# A three-helix minibinder against ribosomal protein uL18

The target was large ribosomal subunit protein uL18 from Treponema denticola: MDKKRNDKDRKRFKRKMHIRKSIFGTAERPRMTVFRSNKRISVQVIDDVEGKTLAAVSTMEEALRSLKVNVESGAKVGEEIGKRLKEKNIDTVVFDRNGYLYHGVVKAVADGARKTGIKF

The starting binder was an 89-residue miniprotein: MAELANEIADAHQWAAFVEDETESEEIKEVADEYQDFLQEKQEIVFGYMLNGASSEEEEREIRRRVRRIRRSVRRNSRRYRRELYRLMQ

Modelled complex:
Amino acid sequence: MDKKRNDKDRKRFKRKMHIRKSIFGTAERPRMTVFRSNKRISVQVIDDVEGKTLAAVSTMEEALRSLKVNVESGAKVGEEIGKRLKEKNIDTVVFDRNGYLYHGVVKAVADGARKTGIKF
Amino acid sequence: MAELANEIADAHQWAAFVEDETESEEIKEVADEYQDFLQEKQEIVFGYMLNGASSEEEEREIRRRVRRIRRSVRRNSRRYRRELYRLMQ
């Protein structure tokens, strides 16, 4: 491993950990964040003031378990979280758009929620 | 519980970023192991969020399990990050 390259990576990766703390949700405009692994898409909508999850969706759920990690499934997950938010009378969120997630899947979740009438 | 799910998600995103950006196969393998660990814990946490508790006794049990998961996540995160940074030196 090139020592110069490794030191650059080490500093870059430490800085990446710091950036995400700037996005903050409230009860009136909660924070929508996406958890994406190799196997699952999960969404949490959070009131950061109270430390409460207001709504969540995951492809771990039986009805959604067949969904894969791709753009089409991301859109369906987005539609479902949008529906659950509207059922709770939440129509506005702040989306956690970190440049280091899969933009395709994460964007598709946002787009799916937007189709149900959720404003960002 | 929301805070733990958020903490796990942040750590997983960081590990995925490391795996995607590095050219080292050793670093990729450790980052992948860390992601697998985090995914396992997150599935448990999301299960609690989605299903909730049906009684005060179940709620207390869930809180105990969440505390144990939080400790495990923090201990293992320190271990994985230490190993990753060591490989980067």

The site spanned a basic target helix bearing Arg12 and Phe13, a sheet bearing Phe35, Ser42 and Thr53, and neighbouring loops. Binder helices 1 and 2 covered most of it, with helix 3 at one edge. Computation, rather than experiment, supplied every structure and binding outcome described here.

## The face of the sheet

The first variant carried F46S in binder helix 2, where Phe46 had rested against target Ser42, Val43, Ala56 and Met60. Predicted affinity decreased relative to the starting design. The complex could not be modelled with confidence, suggesting that this arrangement of the helices relied on the ring's broad contact.

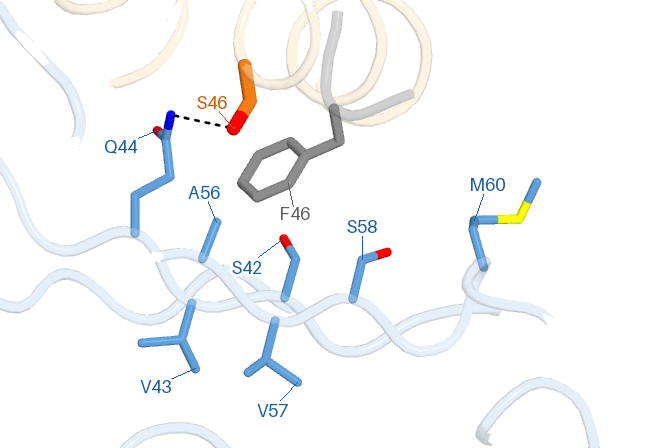
F46S near target Ser42, Val43, Ala56 and Met60, with the old side chain gray, the new one orange and target residues blue. Dashes in these pictures mark polar contacts in a single prediction; the text counts only contacts that most of the models share.

Q39M, in the same helix, replaced a glutamine that touched and hydrogen-bonded to target Ser37. Compared with the starting design, the variant showed a predicted loss of affinity. No reliable pose emerged. Methionine cannot reproduce the amide's hydrogen bonding, which may have mattered in this setting.

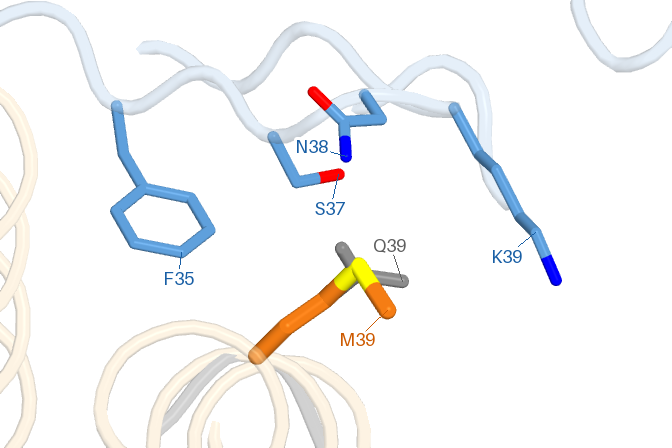
Q39M beside target Phe35, Ser37, Asn38 and Lys39.

In helix 1, H12V removed a histidine that lay against target Phe35 and Ser37 and hydrogen-bonded to the Arg36 backbone. Relative to the starting design, modelled binding deteriorated sharply. The binder's placement became uncertain, perhaps because the starting arrangement needed the histidine's reach and polarity.

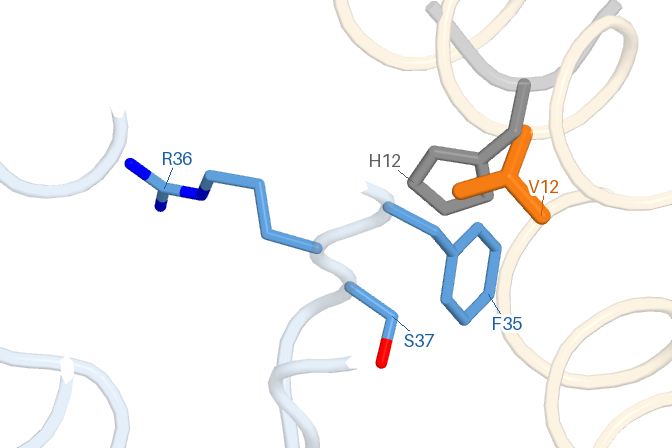
H12V beside target Phe35, Arg36 and Ser37.

## The basic helix

E21D shortened a helix 1 residue that contacted target Arg12 and Phe13 and formed a salt bridge with the arginine. Predicted affinity fell below that of the starting design, which remained the best so far. Asp21 kept the salt bridge but not the packing, and helix 3 lost contacts with target Arg10, Lys14 and Met17. Glutamate's extra methylene apparently mattered alongside its charge.

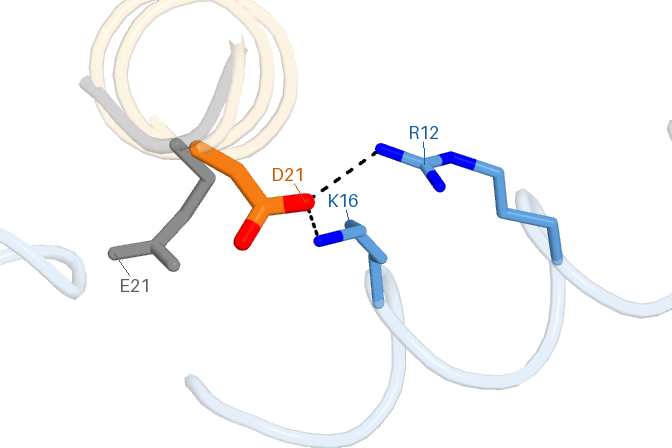
E21D near target Arg12 and Lys16, with the old binder laid onto the new pose.

## The Thr53 strand and the Tyr100 loop

A2L/F46S/L50M altered helices 1 and 2 together. Binder Ala2 had touched target Lys52 and Thr53, Phe46 the patch around Ser42, and Leu50 target Ala56 and Glu61. Compared with the starting design, the variant showed a predicted gain in affinity and became the best design so far.

The pose shifted. Leu2 met target Asp48 and Gly51, Ser46 touched Gln44 and hydrogen-bonded to Thr53, and Met50 lay across Thr53, Ala55 and Ala56. Binder Asp20 gained a salt bridge to target Arg36, and binder Asp32 a hydrogen bond to the Asn38 backbone, while binder His12 and Gln39 lost contacts with Ser37. Since F46S alone had been unfavorable, the serine probably suited only the new arrangement; no single substitution could be credited.

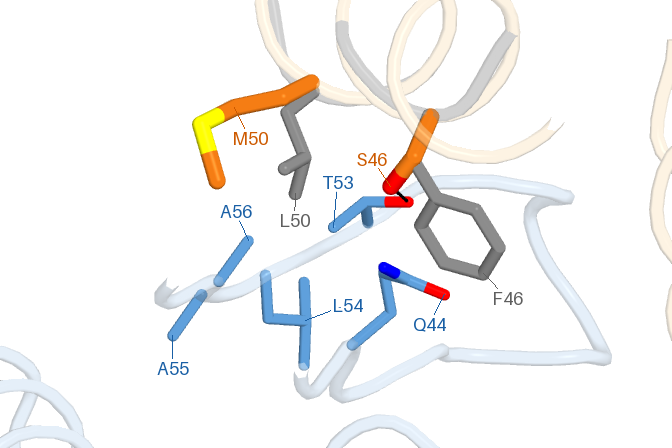
F46S and L50M near target Gln44, Thr53, Ala55 and Ala56, with the old binder laid onto the new pose.

Q13L/D20L/L87F came next. Binder Gln13 had contacted target Tyr100, Asp20 had paired with Arg36 and touched Leu101, and Leu87 had grazed Asn6. Relative to the best design so far, predicted binding deteriorated greatly. Leu13 reached target Met17, Arg20 and Leu101, Leu20 met Tyr100, and Phe87 found no lasting partner. Binder Val18 and Glu21 lost target Phe13, and the salt bridges to Arg12 and Arg36 disappeared. The new nonpolar contacts apparently could not repay these losses.

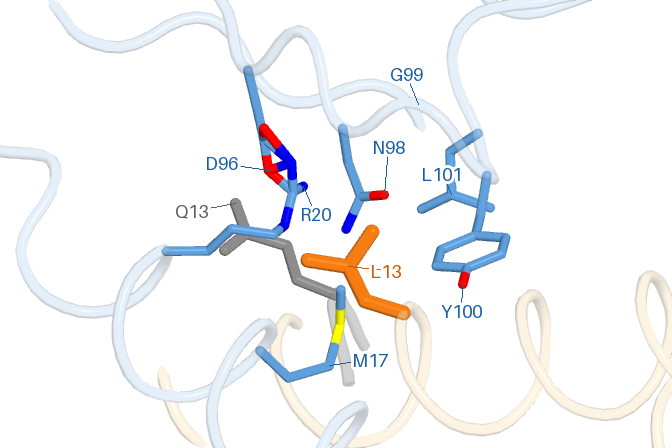
Q13L near target Met17, Arg20, Tyr100 and Leu101.

L2W enlarged the binder residue lying against target Asp48 and Gly51. Predicted affinity dropped steeply from that of the best design so far. The model settled on no dependable pose, possibly because a rigid indole was too bulky for the turn that accommodated leucine.

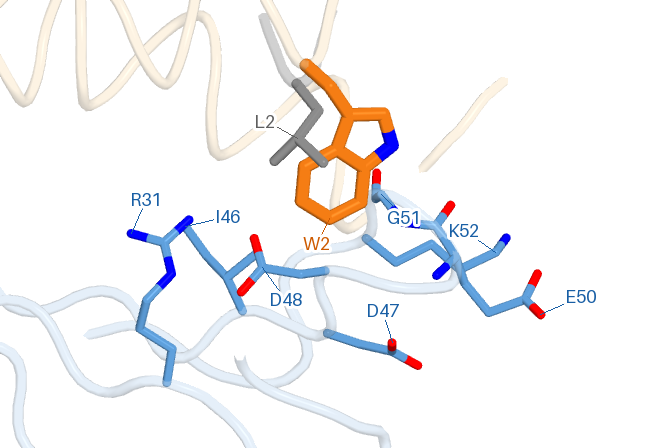
L2W near target Asp48, Gly51 and Lys52, with the variant laid onto the earlier design's pose.

F17L/D32A/L87M changed one residue in each helix. Binder Phe17 had contacted target Phe13 and Lys16, Asp32 had hydrogen-bonded to both backbone and side chain of Asn38, and Leu87 had brushed Asn6. Compared with the best design so far, the variant showed a predicted loss of affinity. Leu17 touched target Phe13, Met17 and Tyr100, but Ala32 scarcely reached Asn38 and Met87 made no stable contact. Binder Asp36 also lost a salt bridge to target Lys39. Weaker polar anchoring was a plausible cause, though the substitutions were not separated.

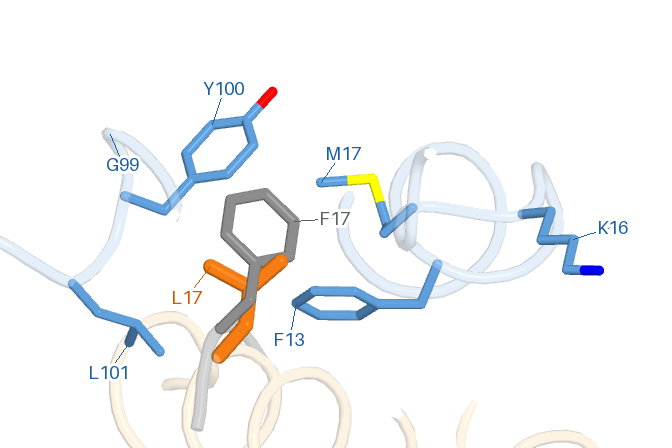
F17L near target Phe13, Lys16, Met17 and Tyr100.

## The Phe35 strand and its surroundings

Q39M was tried again in the shifted pose, where binder Gln39 touched target Phe35, Arg36 and Arg40 and hydrogen-bonded to Ser42 and the backbones of Phe35, Ser37 and Arg40. Predicted binding improved on the best design so far, and the substitution was carried forward. Met39 nestled among target Phe35, Arg36, Ser37, Arg40 and Ile41, while binder Asp10 gained a salt bridge to target Arg20. The position now seemed more enclosed than at the start, so a flexible nonpolar chain could outweigh the lost hydrogen bonds.

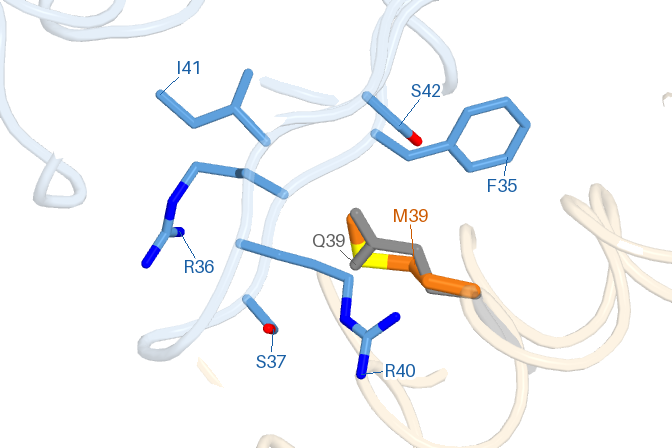
Q39M among target Phe35, Arg36, Ser37, Arg40, Ile41 and Ser42.

D36W replaced a helix 2 aspartate that hydrogen-bonded to target Ser37, touched Lys39 and formed a salt bridge with Arg40. Predicted affinity decreased against the best design so far. Trp36 covered the same residues and Met60, but without the polar bonds, and binder Glu43 also lost its salt bridge to Arg40. This basic patch appeared to prefer charge pairing to added surface.

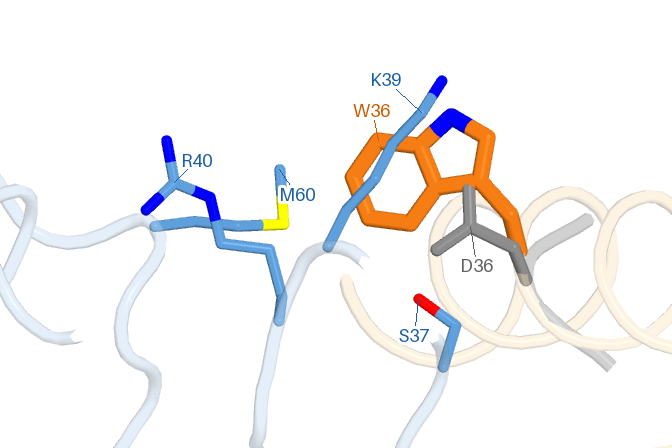
D36W beside target Ser37, Lys39, Arg40 and Met60.

In Q35L/M49I/Q89K, binder Gln35 had only skimmed target Arg36 and Ser37. Met49 had contacted Ile46 and Lys52 and shared a backbone hydrogen bond with Thr53, and the Gln89 backbone had bonded to Asn6. Compared with the best design so far, the variant showed a large predicted loss of affinity. Leu35 and Lys89 made only glancing contacts. Ile49 touched target Lys52 and Thr53, but binder positions 46 and 49 both lost their hydrogen bonds to Thr53. Branching may have disturbed that fit, and Lys89 brought positive charge near target Lys3 and Arg10; either could have contributed.

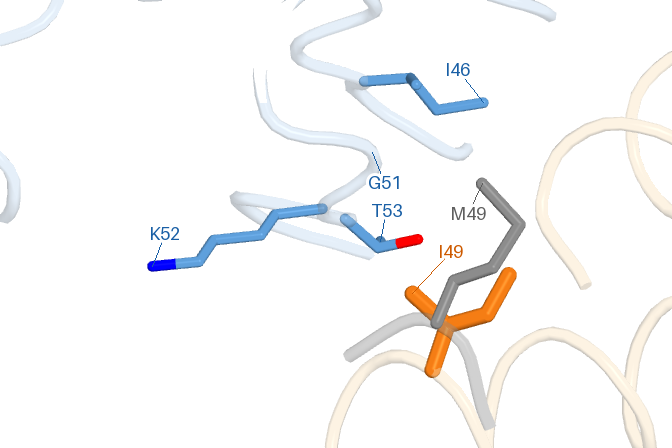
M49I beside target Ile46, Gly51, Lys52 and Thr53.

A9M lengthened a helix 1 residue resting on target Phe35. Relative to the best design so far, predicted binding remained essentially unchanged, and Ala9 was retained. Met9 kept Phe35 and added target Ile46, while binder Gln42 gained a hydrogen bond to target Gln44. There seemed to be room for a longer chain, but little reward for it.

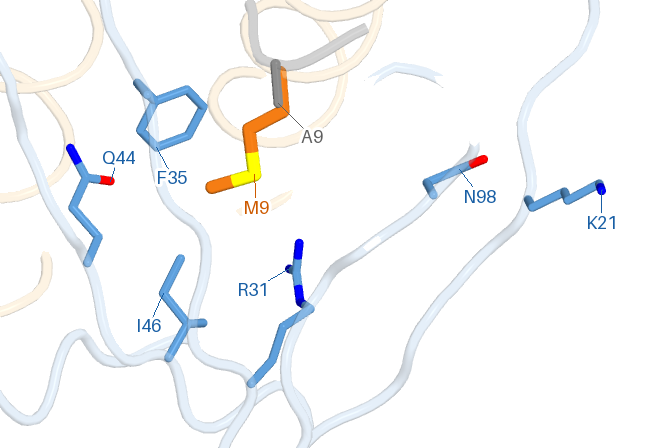
A9M near target Arg31, Phe35, Gln44 and Ile46.

H12V was revisited, with binder His12 now touching target Phe35 and bonding to the Arg36 backbone, but no longer meeting Ser37. Predicted affinity increased, making this variant the best design so far. Val12 contacted both target Phe35 and Tyr100, and binder Glu43 gained contact with target Ser42. Unlike the starting arrangement, the shifted one probably let a compact nonpolar side chain fit between the two rings.

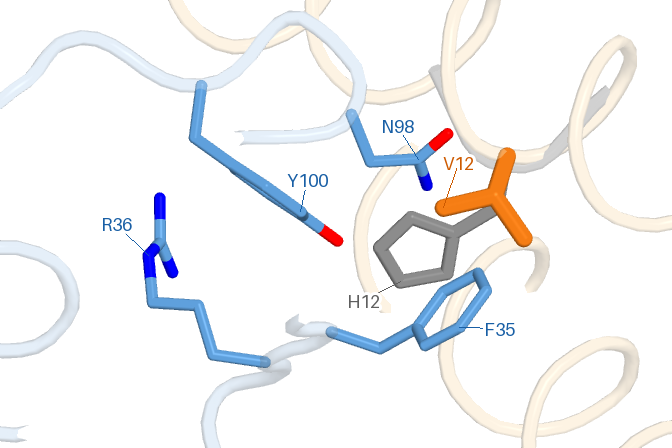
H12V near target Phe35, Arg36, Asn98 and Tyr100.

## The rim and the polar contacts

E23L changed a binder loop residue that had no persistent target contact. Compared with the best design so far, the variant showed a large predicted loss of affinity. Leu23 touched target Asp9, and binder Gln13 gained contact with target Arg20. The contacts did not explain the loss, although removing an acid near a basic helix may have weakened longer-range attraction.

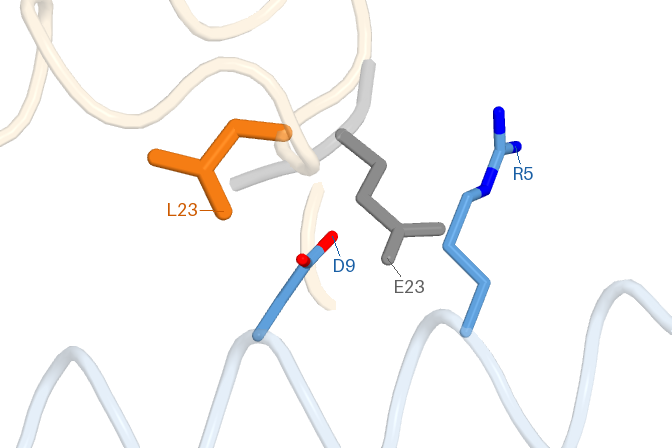
E23L near target Arg5 and Asp9.

A9V/D10T/M88E replaced binder Ala9, which touched target Phe35; Asp10, which paired with Arg20; and Met88, which lay against Arg10 and Phe13. Relative to the best design so far, modelled binding deteriorated markedly. Val9 kept Phe35, but Thr10 had no steady partner and Glu88 merely brushed target Met1. The pose moved, drawing helix 1 off target Tyr100 and bringing binder Glu43 near the like-charged target Glu61. Losing a salt bridge and a nonpolar contact together may have destabilized the arrangement.

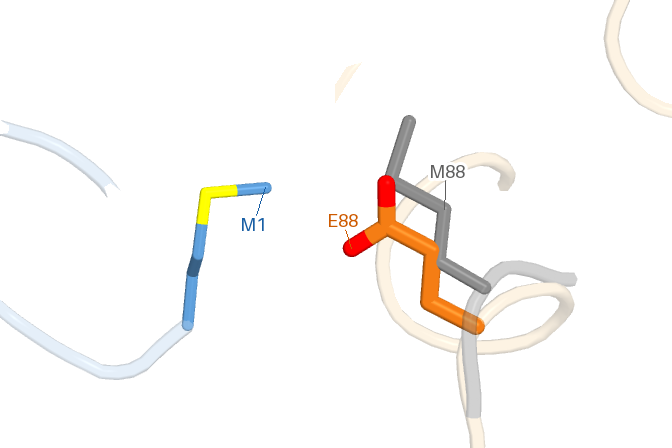
M88E near target Met1, with the old binder laid onto the new pose.

D32E lengthened the helix 2 aspartate that touched target Ser37 and Asn38 and hydrogen-bonded to the latter's backbone and side chain. Predicted affinity fell far below that of the best design so far. Glu32 still touched Asn38 but lost the hydrogen bonds, and binder Asp36 lost its salt bridge to target Arg40. With charge preserved, the likely problem was geometry, consistent with the earlier loss of these bonds by Ala32.

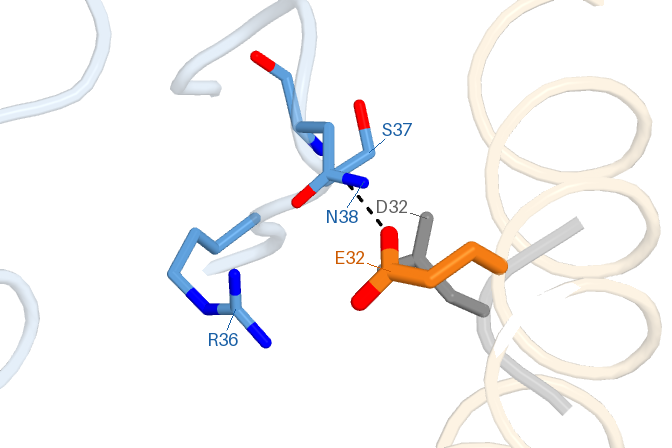
D32E beside target Arg36, Ser37 and Asn38.

E19S/Q42E/S46G altered binder Glu19, which grazed target Arg36; Gln42, which rested on Phe35; and Ser46, which touched Gln44 and bonded to Thr53. Compared with the best design so far, the variant showed a severe predicted loss of affinity. No trustworthy pose was obtained. A charge against an aromatic ring, a missing hydroxyl and glycine's weak helix propensity were all possible causes.

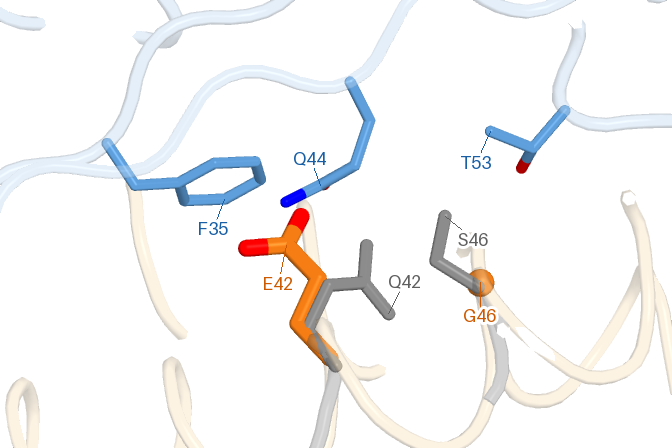
Q42E and S46G near target Phe35, Gln44 and Thr53, with the variant laid onto the earlier design's pose.

## What the target asks of a binder

The best design overall carried A2L/H12V/Q39M/F46S/L50M, with a confidently modelled interface and predicted binding far better than at the start: MLELANEIADAVQWAAFVEDETESEEIKEVADEYQDFLMEKQEIVSGYMMNGASSEEEEREIRRRVRRIRRSVRRNSRRYRRELYRLMQ

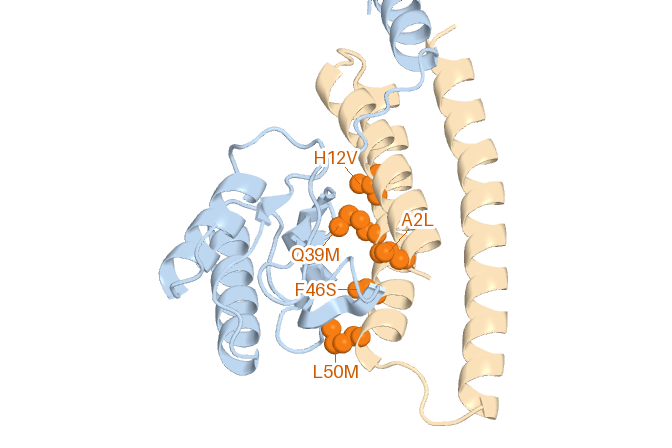
The whole final complex, with the target pale blue, the binder pale orange and side chains that differ from the start as orange spheres.

The predictions favored a nonpolar centre around target Phe35 and Tyr100, supplied by binder Val12 and Met39, with alanine sufficient at position 9. Both Val12 and Met39 helped only after the shift that came with Leu2, Ser46 and Met50, so they belonged to that pose. In it, binder Ser46 and the Met49 backbone bonded to target Thr53, while binder Phe17, Val18 and Met88 covered target Phe13.

Around this centre, the predictions favored acids of the proper length: binder Glu21 at target Arg12, Asp32 at Asn38, Asp36 and Glu43 at Arg40, and probably Asp10 at Arg20. They disfavored tryptophan at binder positions 2 and 36, exchanging aspartate and glutamate at 21 or 32, and trading rim acids such as Glu23 for nonpolar residues.